Reading mutations in a minibinder for an Fe-S cluster assembly protein

The target is a bacterial SUF system NifU family Fe-S cluster assembly protein.

Target sequence: MQDLYREHILDHYENPRHHGVIEHADISHEESNPLCGDRIRIDVKLGSAGDRVYIADAAFTGDGCIISQAATSMLLEDVVGKPVDEIDQIEPQRVLDLVGVPLTAARVKCALLGLKVLKTGIKLWTLRHP

Starting binder sequence: PSEELMRAYRRWKRNGSPEDRRELARLLRAAADRGSKDAVNKLPILEDGPDLDGLFEKFFERHVWPKLEAAR

This is the structural model for those sequences.
Amino acid sequence: MQDLYREHILDHYENPRHHGVIEHADISHEESNPLCGDRIRIDVKLGSAGDRVYIADAAFTGDGCIISQAATSMLLEDVVGKPVDEIDQIEPQRVLDLVGVPLTAARVKCALLGLKVLKTGIKLWTLRHP
Amino acid sequence: PSEELMRAYRRWKRNGSPEDRRELARLLRAAADRGSKDAVNKLPILEDGPDLDGLFEKFFERHVWPKLEAAR
């Protein structure tokens, strides 16, 4: 049970999904967490379906602890294909559930860095495209 | 350096006392301070408590231990 969650985390760290750079991305945003030294950049390519804008592709790069890297891999796998307005509504607990192991407050910040980067990148893009 | 960290890991894994945890954490932090940004900088912090010990063990044995053995 707990061992399956640990292997899932290690799998996403060792074989990160959506890892890399997207050339000519619609959104590129990077943030760091000075407490743990993590740094994550997310590139997003957007698409349109009627009036809704959705995530057509996303990729991340960065440097940081296993928790932040694995959580970002899980997050991007979860959000590609979804409308951006659904991303704005993602509660932190959804990402913590993807990680699946109990975390201290310090590690929760590591796990949520990718979500912060993604939401902030989308917010900035929205402000430029009213 | 390598042998000291490996010995501290084995001691902590066998006994798990607060003293063993503290010494292992000290040695890991010292290794990170010497510019080792590799697997050591990416480890869950041992001071977070036992919930992450299983993940720490898997990560250490998979990514840290082989590098320590190679440096012996």
């Amino acid at each position: 049970m707990q061992d399956l969650y640990r292997e899932h985390i290690l799998d996403h760290y060792e074989n990160p999904r959506h890892h890399g750079v997207i050339e000519h991305a619609d959104i590129s945003h990077e943030e760091s967490n000075p407490l743990c030294g993590d740094r994550i950049r997310i590139d997003v390519k957007l698409g349109s379906a009627g009036d809704r804008v959705y995530i057509a592709d996303a990729a991340f790069t960065g440097d940081g602890c296993i928790i932040s890297q694995a959580a970002t891999s899980m997050l991007l796998e979860d959000v590609v294909g979804k409308p951006v307005d659904e991303i704005d509504q993602i509660e932190p607990q959804r990402v913590l559930d993807l990680v699946g192991v109990p975390l201290t407050a310090a590690r929760v910040k590591c796990a949520l860095l990718g979500l912060k980067v993604l939401k902030t990148g989308i917010k900035l893009w929205t402000l430029r495209h009213p | 350096p390598s042998e000291e960290l490996m010995r501290a890991y084995r001691r902590w894994k066998r006994n798990g006392s607060p003293e063993d945890r503290r010494e292992l954490a000290r040695l890991l932090r010292a290794a990170a301070d010497r510019g080792s940004k590799d697997a050591v900088n990416k480890l869950p912090i041992l001071e977070d408590g036992p919930d992450l010990d299983g993940l720490f063990e898997k990560f250490f044995e998979r990514h840290v231990w082989p590098k320590l053995e190679a440096a012996r």

Every structure and binding effect described here is computed rather than measured.

The first variant carries V40R, in the binder's third helix, where valine has no steady contact with the target. Its predicted association is disfavored relative to the starting design, which is the current lead. The complex cannot be modelled reliably, so the contacts offer no explanation.

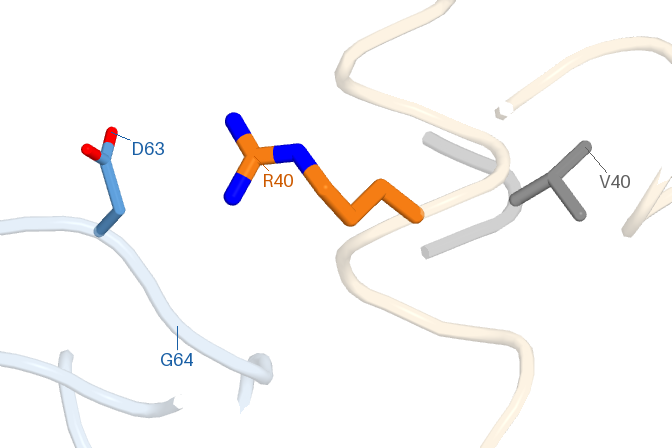
V40R near target D63 and G64, with the old side chain in gray, the new one in orange and target residues in blue. These views use one predicted model apiece and draw its polar contacts as dashes; the discussion ignores those that don't recur across predictions.

R62V, in the fourth helix, replaces an arginine that forms salt bridges with target E7 and E14. Versus the current lead, it is predicted to bind far worse. No dependable pose emerges, but valine cannot pair with those glutamates, which is a likely cause.

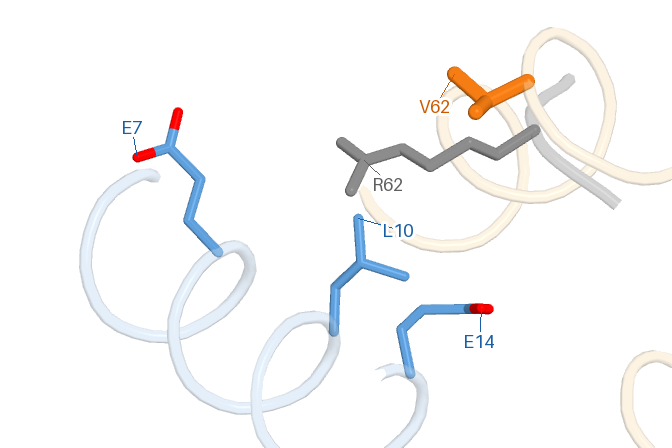
R62V with target E7, L10 and E14.

G54W puts tryptophan in place of a fourth-helix glycine that just grazes target R6. This variant is expected to bind less tightly than the current lead. Its placement is uncertain, so crowding by the large ring is only a guess.

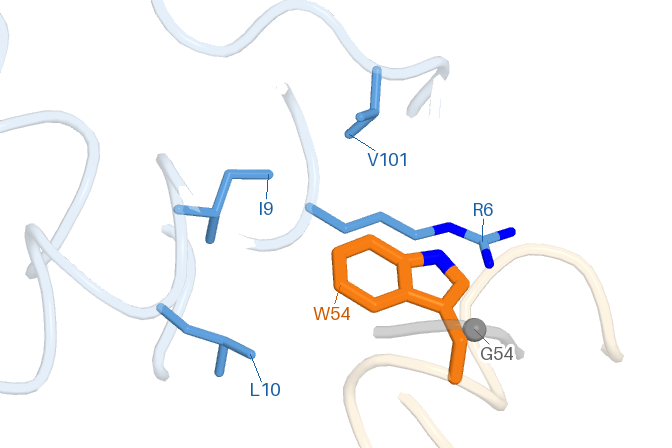
G54W with target R6, I9, L10 and V101.

L55D changes the neighboring leucine, which rests against target R6, I9, L10 and I66. Following this mutation, the modelled complex is far less stable. There is no trustworthy pose, but burying a charge against this largely hydrophobic patch would probably be costly.

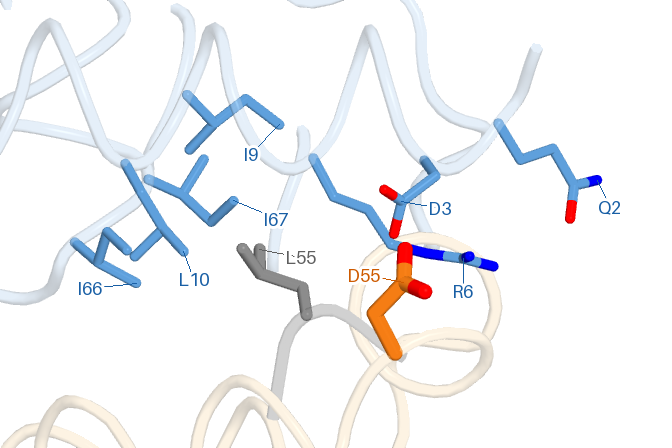
L55D, laid onto the earlier design's pose, with target Q2, D3, R6, I9, L10, I66 and I67.

D51L sits in the loop between the binder's third and fourth helices, where aspartate only brushes target P102. Carrying it, the binder is improved in predicted binding and becomes the current lead. The leucine lies against target P102, L103 and T104, suggesting that this stretch of loop suits a hydrophobic partner.

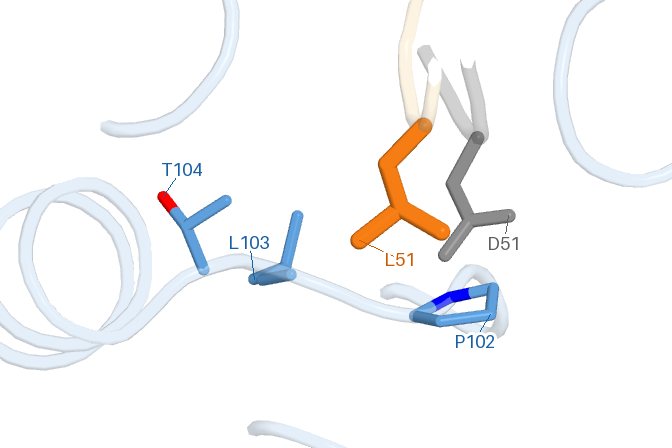
D51L with target P102, L103 and T104.

V40R is now tried alongside L51, with the valine still lacking a steady partner. The computed association is disfavored relative to the current lead. R40 forms a salt bridge with target D63, and binder N41 gains contacts with target Y13, G64 and C65. However, binder K42 loses its backbone hydrogen bond to target I66, while binder P44 and L52 part from target I66 and R107, respectively. These losses may outweigh the gains.

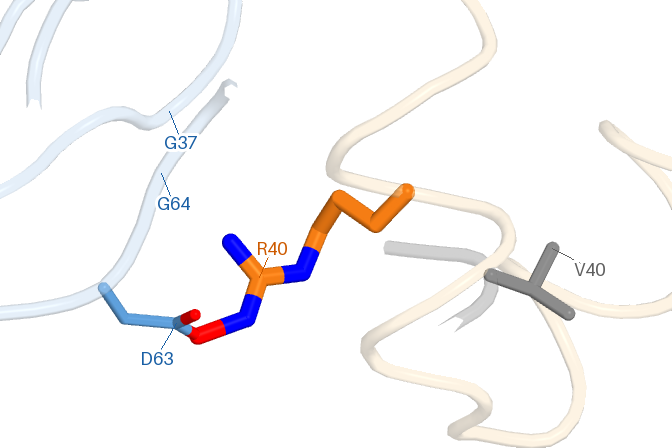
V40R with target G37, D63 and G64, the old binder laid onto the new pose.

R62A trims the arginine that pairs with target E7 and E14 down to a methyl group. Versus the current lead, it is predicted to bind worse, and its pose is unresolved. Alanine suits helices well, so the setbacks with both alanine and valine point toward the missing salt bridges.

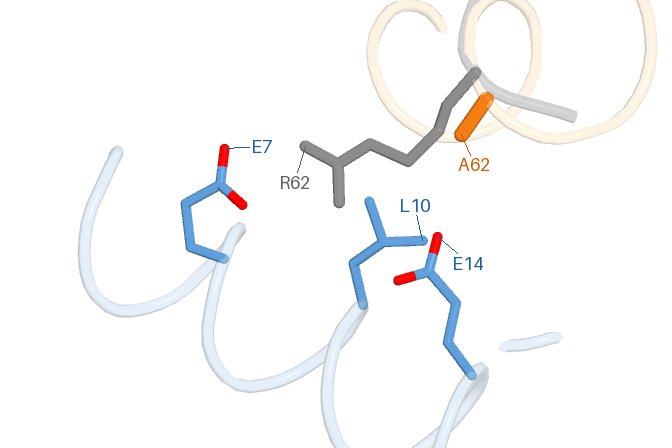
R62A with target E7, L10 and E14.

K42G removes the side chain of a third-helix lysine that leans on target Y13 and makes a backbone hydrogen bond with target I66. Following this mutation, the modelled complex is far more stable, and the current lead now carries D51L and K42G. The glycine hardly meets I66, but binder N41 takes over the backbone bond and both packs against and hydrogen-bonds to Y13. Removing the lysine may let N41 settle into place, although binder P44, L52 and F59 lose some packing.

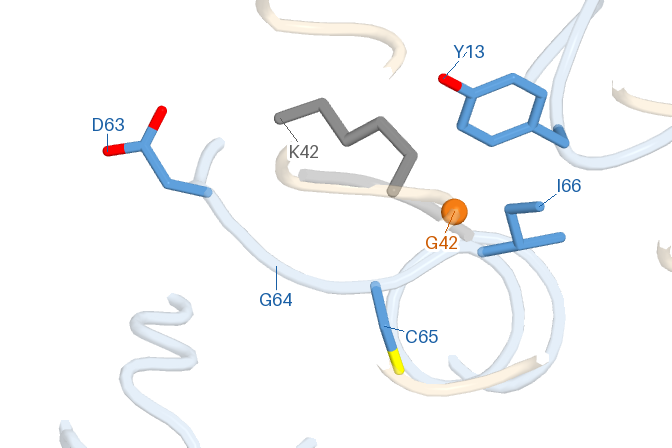
K42G with target Y13, D63, G64, C65 and I66.

V40R is next made on this background, where the valine again has no lasting target contact. The variant is predicted to bind more tightly and becomes the current lead, carrying V40R, K42G and D51L. R40 pairs with target D63, and binder F59 regains its contact with target L10. The same salt bridge came with losses when K42 was present, so G42 plausibly lets it form without disturbing the rest. A mutation's value can depend on its neighbors.

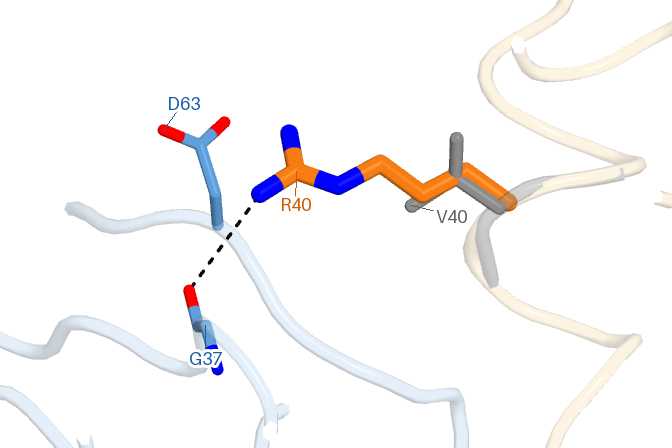
V40R with target G37 and D63.

L51W enlarges the loop leucine that lies along target P102, L103 and T104. Carrying it, the binder is greatly impaired in computed binding relative to the current lead. Tryptophan keeps only the T104 contact, and binder H63 loses its packing against target Y13. The rigid double ring seems a poor match for the target loop.

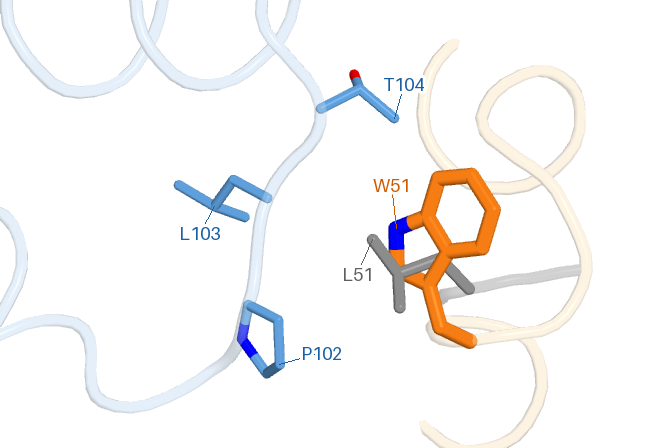
L51W with target P102, L103 and T104.

L55M swaps the leucine touching target R6, I9 and L10 for a flexible, unbranched side chain. The predicted association is disfavored relative to the current lead. Methionine reaches the same residues, but binder F59 loses target L10. Leucine's shape may support the surrounding packing better.

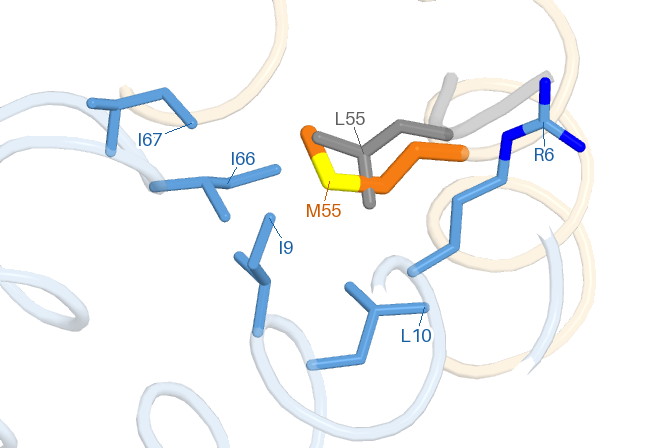
L55M with target R6, I9, L10, I66 and I67.

L51Y puts tyrosine where leucine meets target P102, L103 and T104. Versus the current lead, it is expected to bind worse. Tyrosine finds no steady contact, and binder H63 again loses target Y13. Together with tryptophan, this suggests that the site prefers a moderate aliphatic side chain to an aromatic one.

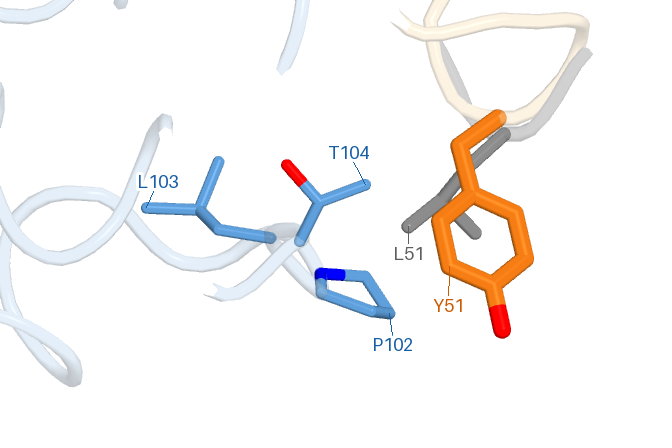
L51Y with target P102, L103 and T104.

I45V shortens a third-helix isoleucine that sits against target I66. This variant is predicted to bind about as tightly as the current lead, which stays in place. Valine still reaches I66, though binder L51 slips off target T104. The extra carbon of isoleucine appears to matter little.

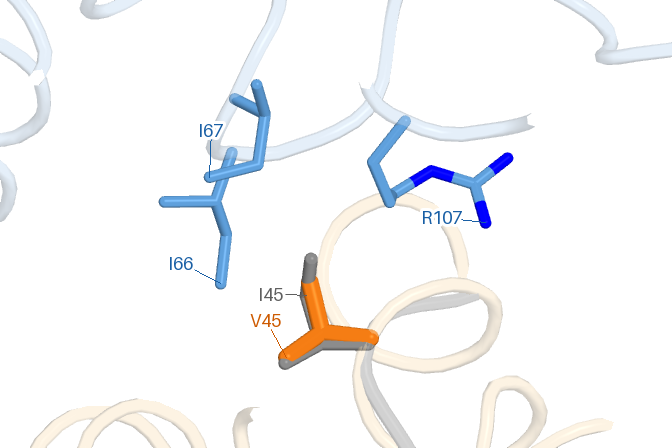
I45V with target I66, I67 and R107.

N41S changes the asparagine that packs and hydrogen-bonds with target Y13 and shares a backbone hydrogen bond with target I66. Following this mutation, the modelled complex is about equally stable, and the current lead keeps N41. Serine preserves those interactions and adds hydrogen bonds to target Q69 and the backbone of target G64. These bring no clear benefit, perhaps because they merely replace bonds to water.

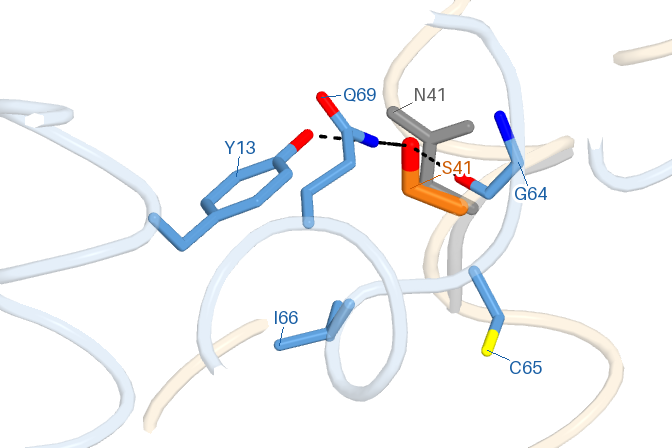
N41S with target Y13, G64, C65, I66 and Q69.

D48P replaces an aspartate late in the third helix that touches target T104 and R107, with a hydrogen bond to the first and a salt bridge to the second. Carrying it, the binder is impaired in predicted binding relative to the current lead. Proline holds no steady contact. Binder E47 picks up both partners, but binder L51 and L52 lose packing along the target's L103 and T104 stretch. Proline may distort the helix and displace the loop that follows.

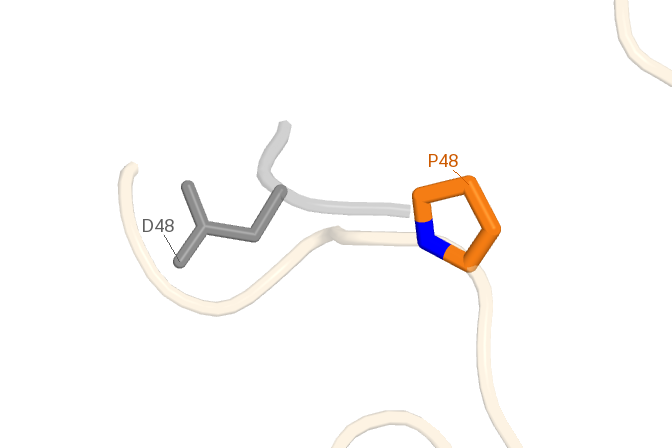
D48P, with the old binder laid onto the new pose and no target residue near enough to draw.

D48E lengthens that same partner of target T104 and R107 while keeping its charge. The computed association is disfavored relative to the current lead. Glutamate retains the interactions and adds a hydrogen bond to the T104 backbone, yet binder L51 loses T104 and binder H63 loses target Y13. The longer side chain may nudge the surfaces out of their fit.

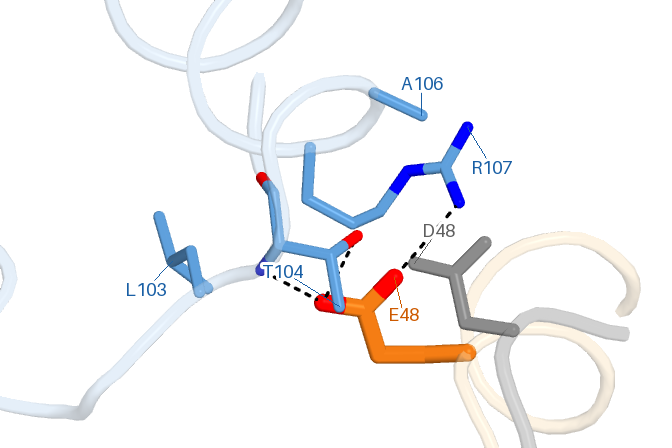
D48E with target L103, T104, A106 and R107.

P44E changes a third-helix proline that rests on target C65 and hydrogen-bonds through its backbone to target R107. Versus the current lead, it is predicted to bind worse. The glutamate lands near target D38, where like charges probably repel. Some new packing appears elsewhere, but binder N41 loses its backbone bond to target I66, and both N41 and binder H63 stop packing against target Y13.

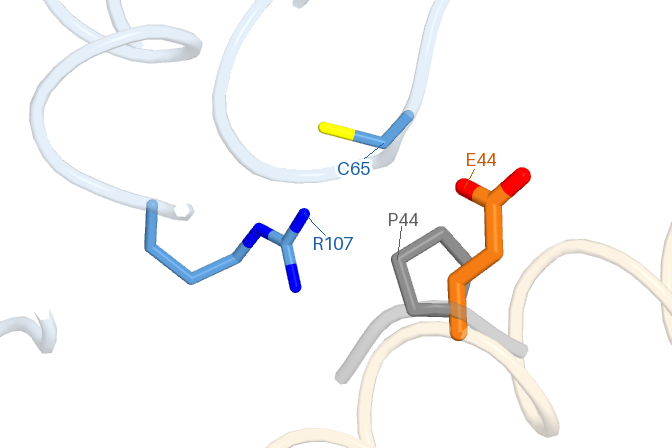
P44E with target C65 and R107.

K58M replaces a fourth-helix lysine that forms salt bridges with target D3 and E7 and lies across target R6, E7 and L10. This variant is expected to bind about as tightly as the current lead and is not carried forward. Methionine keeps the packing without the salt bridges, while binder L51 loses target T104. The lysine's hydrocarbon stem may therefore matter more than its charge.

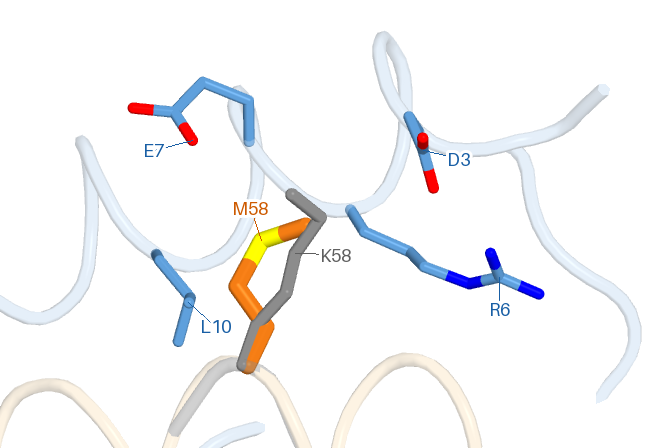
K58M with target D3, R6, E7 and L10.

The best design of the series carries V40R, K42G and D51L. It is predicted to bind far better than the start, and its interface is modelled with confidence.

Final binder sequence: PSEELMRAYRRWKRNGSPEDRRELARLLRAAADRGSKDARNGLPILEDGPLLDGLFEKFFERHVWPKLEAAR

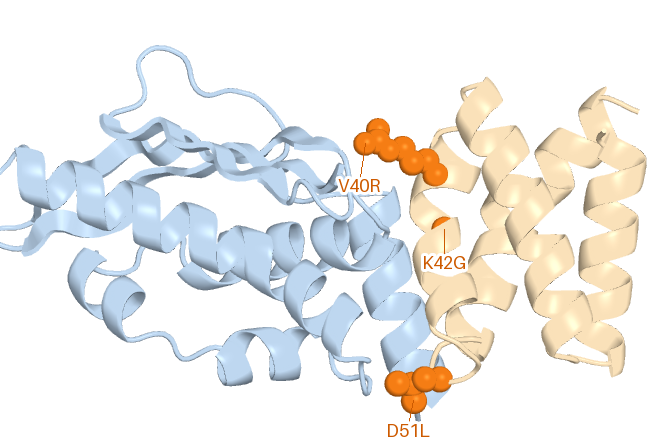
The whole final complex, with the target in pale blue, the binder in pale orange and the side chains that differ from the start as orange spheres.

For this target, the predictions favor well-fitted hydrophobic side chains in two places. Binder L55 meets the target helix at R6, I9 and L10, supported by binder F59 against target L10, Y13 and I66. Binder L51 covers the target loop from P102 to T104, with binder L52 alongside. Leucine outperforms aspartate and methionine at 55, and aspartate, tyrosine and tryptophan at 51.

Around these patches, the predictions favor binder R62 facing target E7 and E14, and the short acid D48 facing target T104 and R107. They prefer glycine to lysine at 42, with a small polar residue at 41 to engage target Y13 and the I66 backbone. Arginine at 40, opposite target D63, helps only once that glycine is present.

There is predicted room for serine at binder position 41, valine at 45 or methionine at 58, each tried separately. The changes to avoid are small nonpolar residues at 62, proline or glutamate at 48, tryptophan at 54, and a negative charge in place of P44, close to target D38.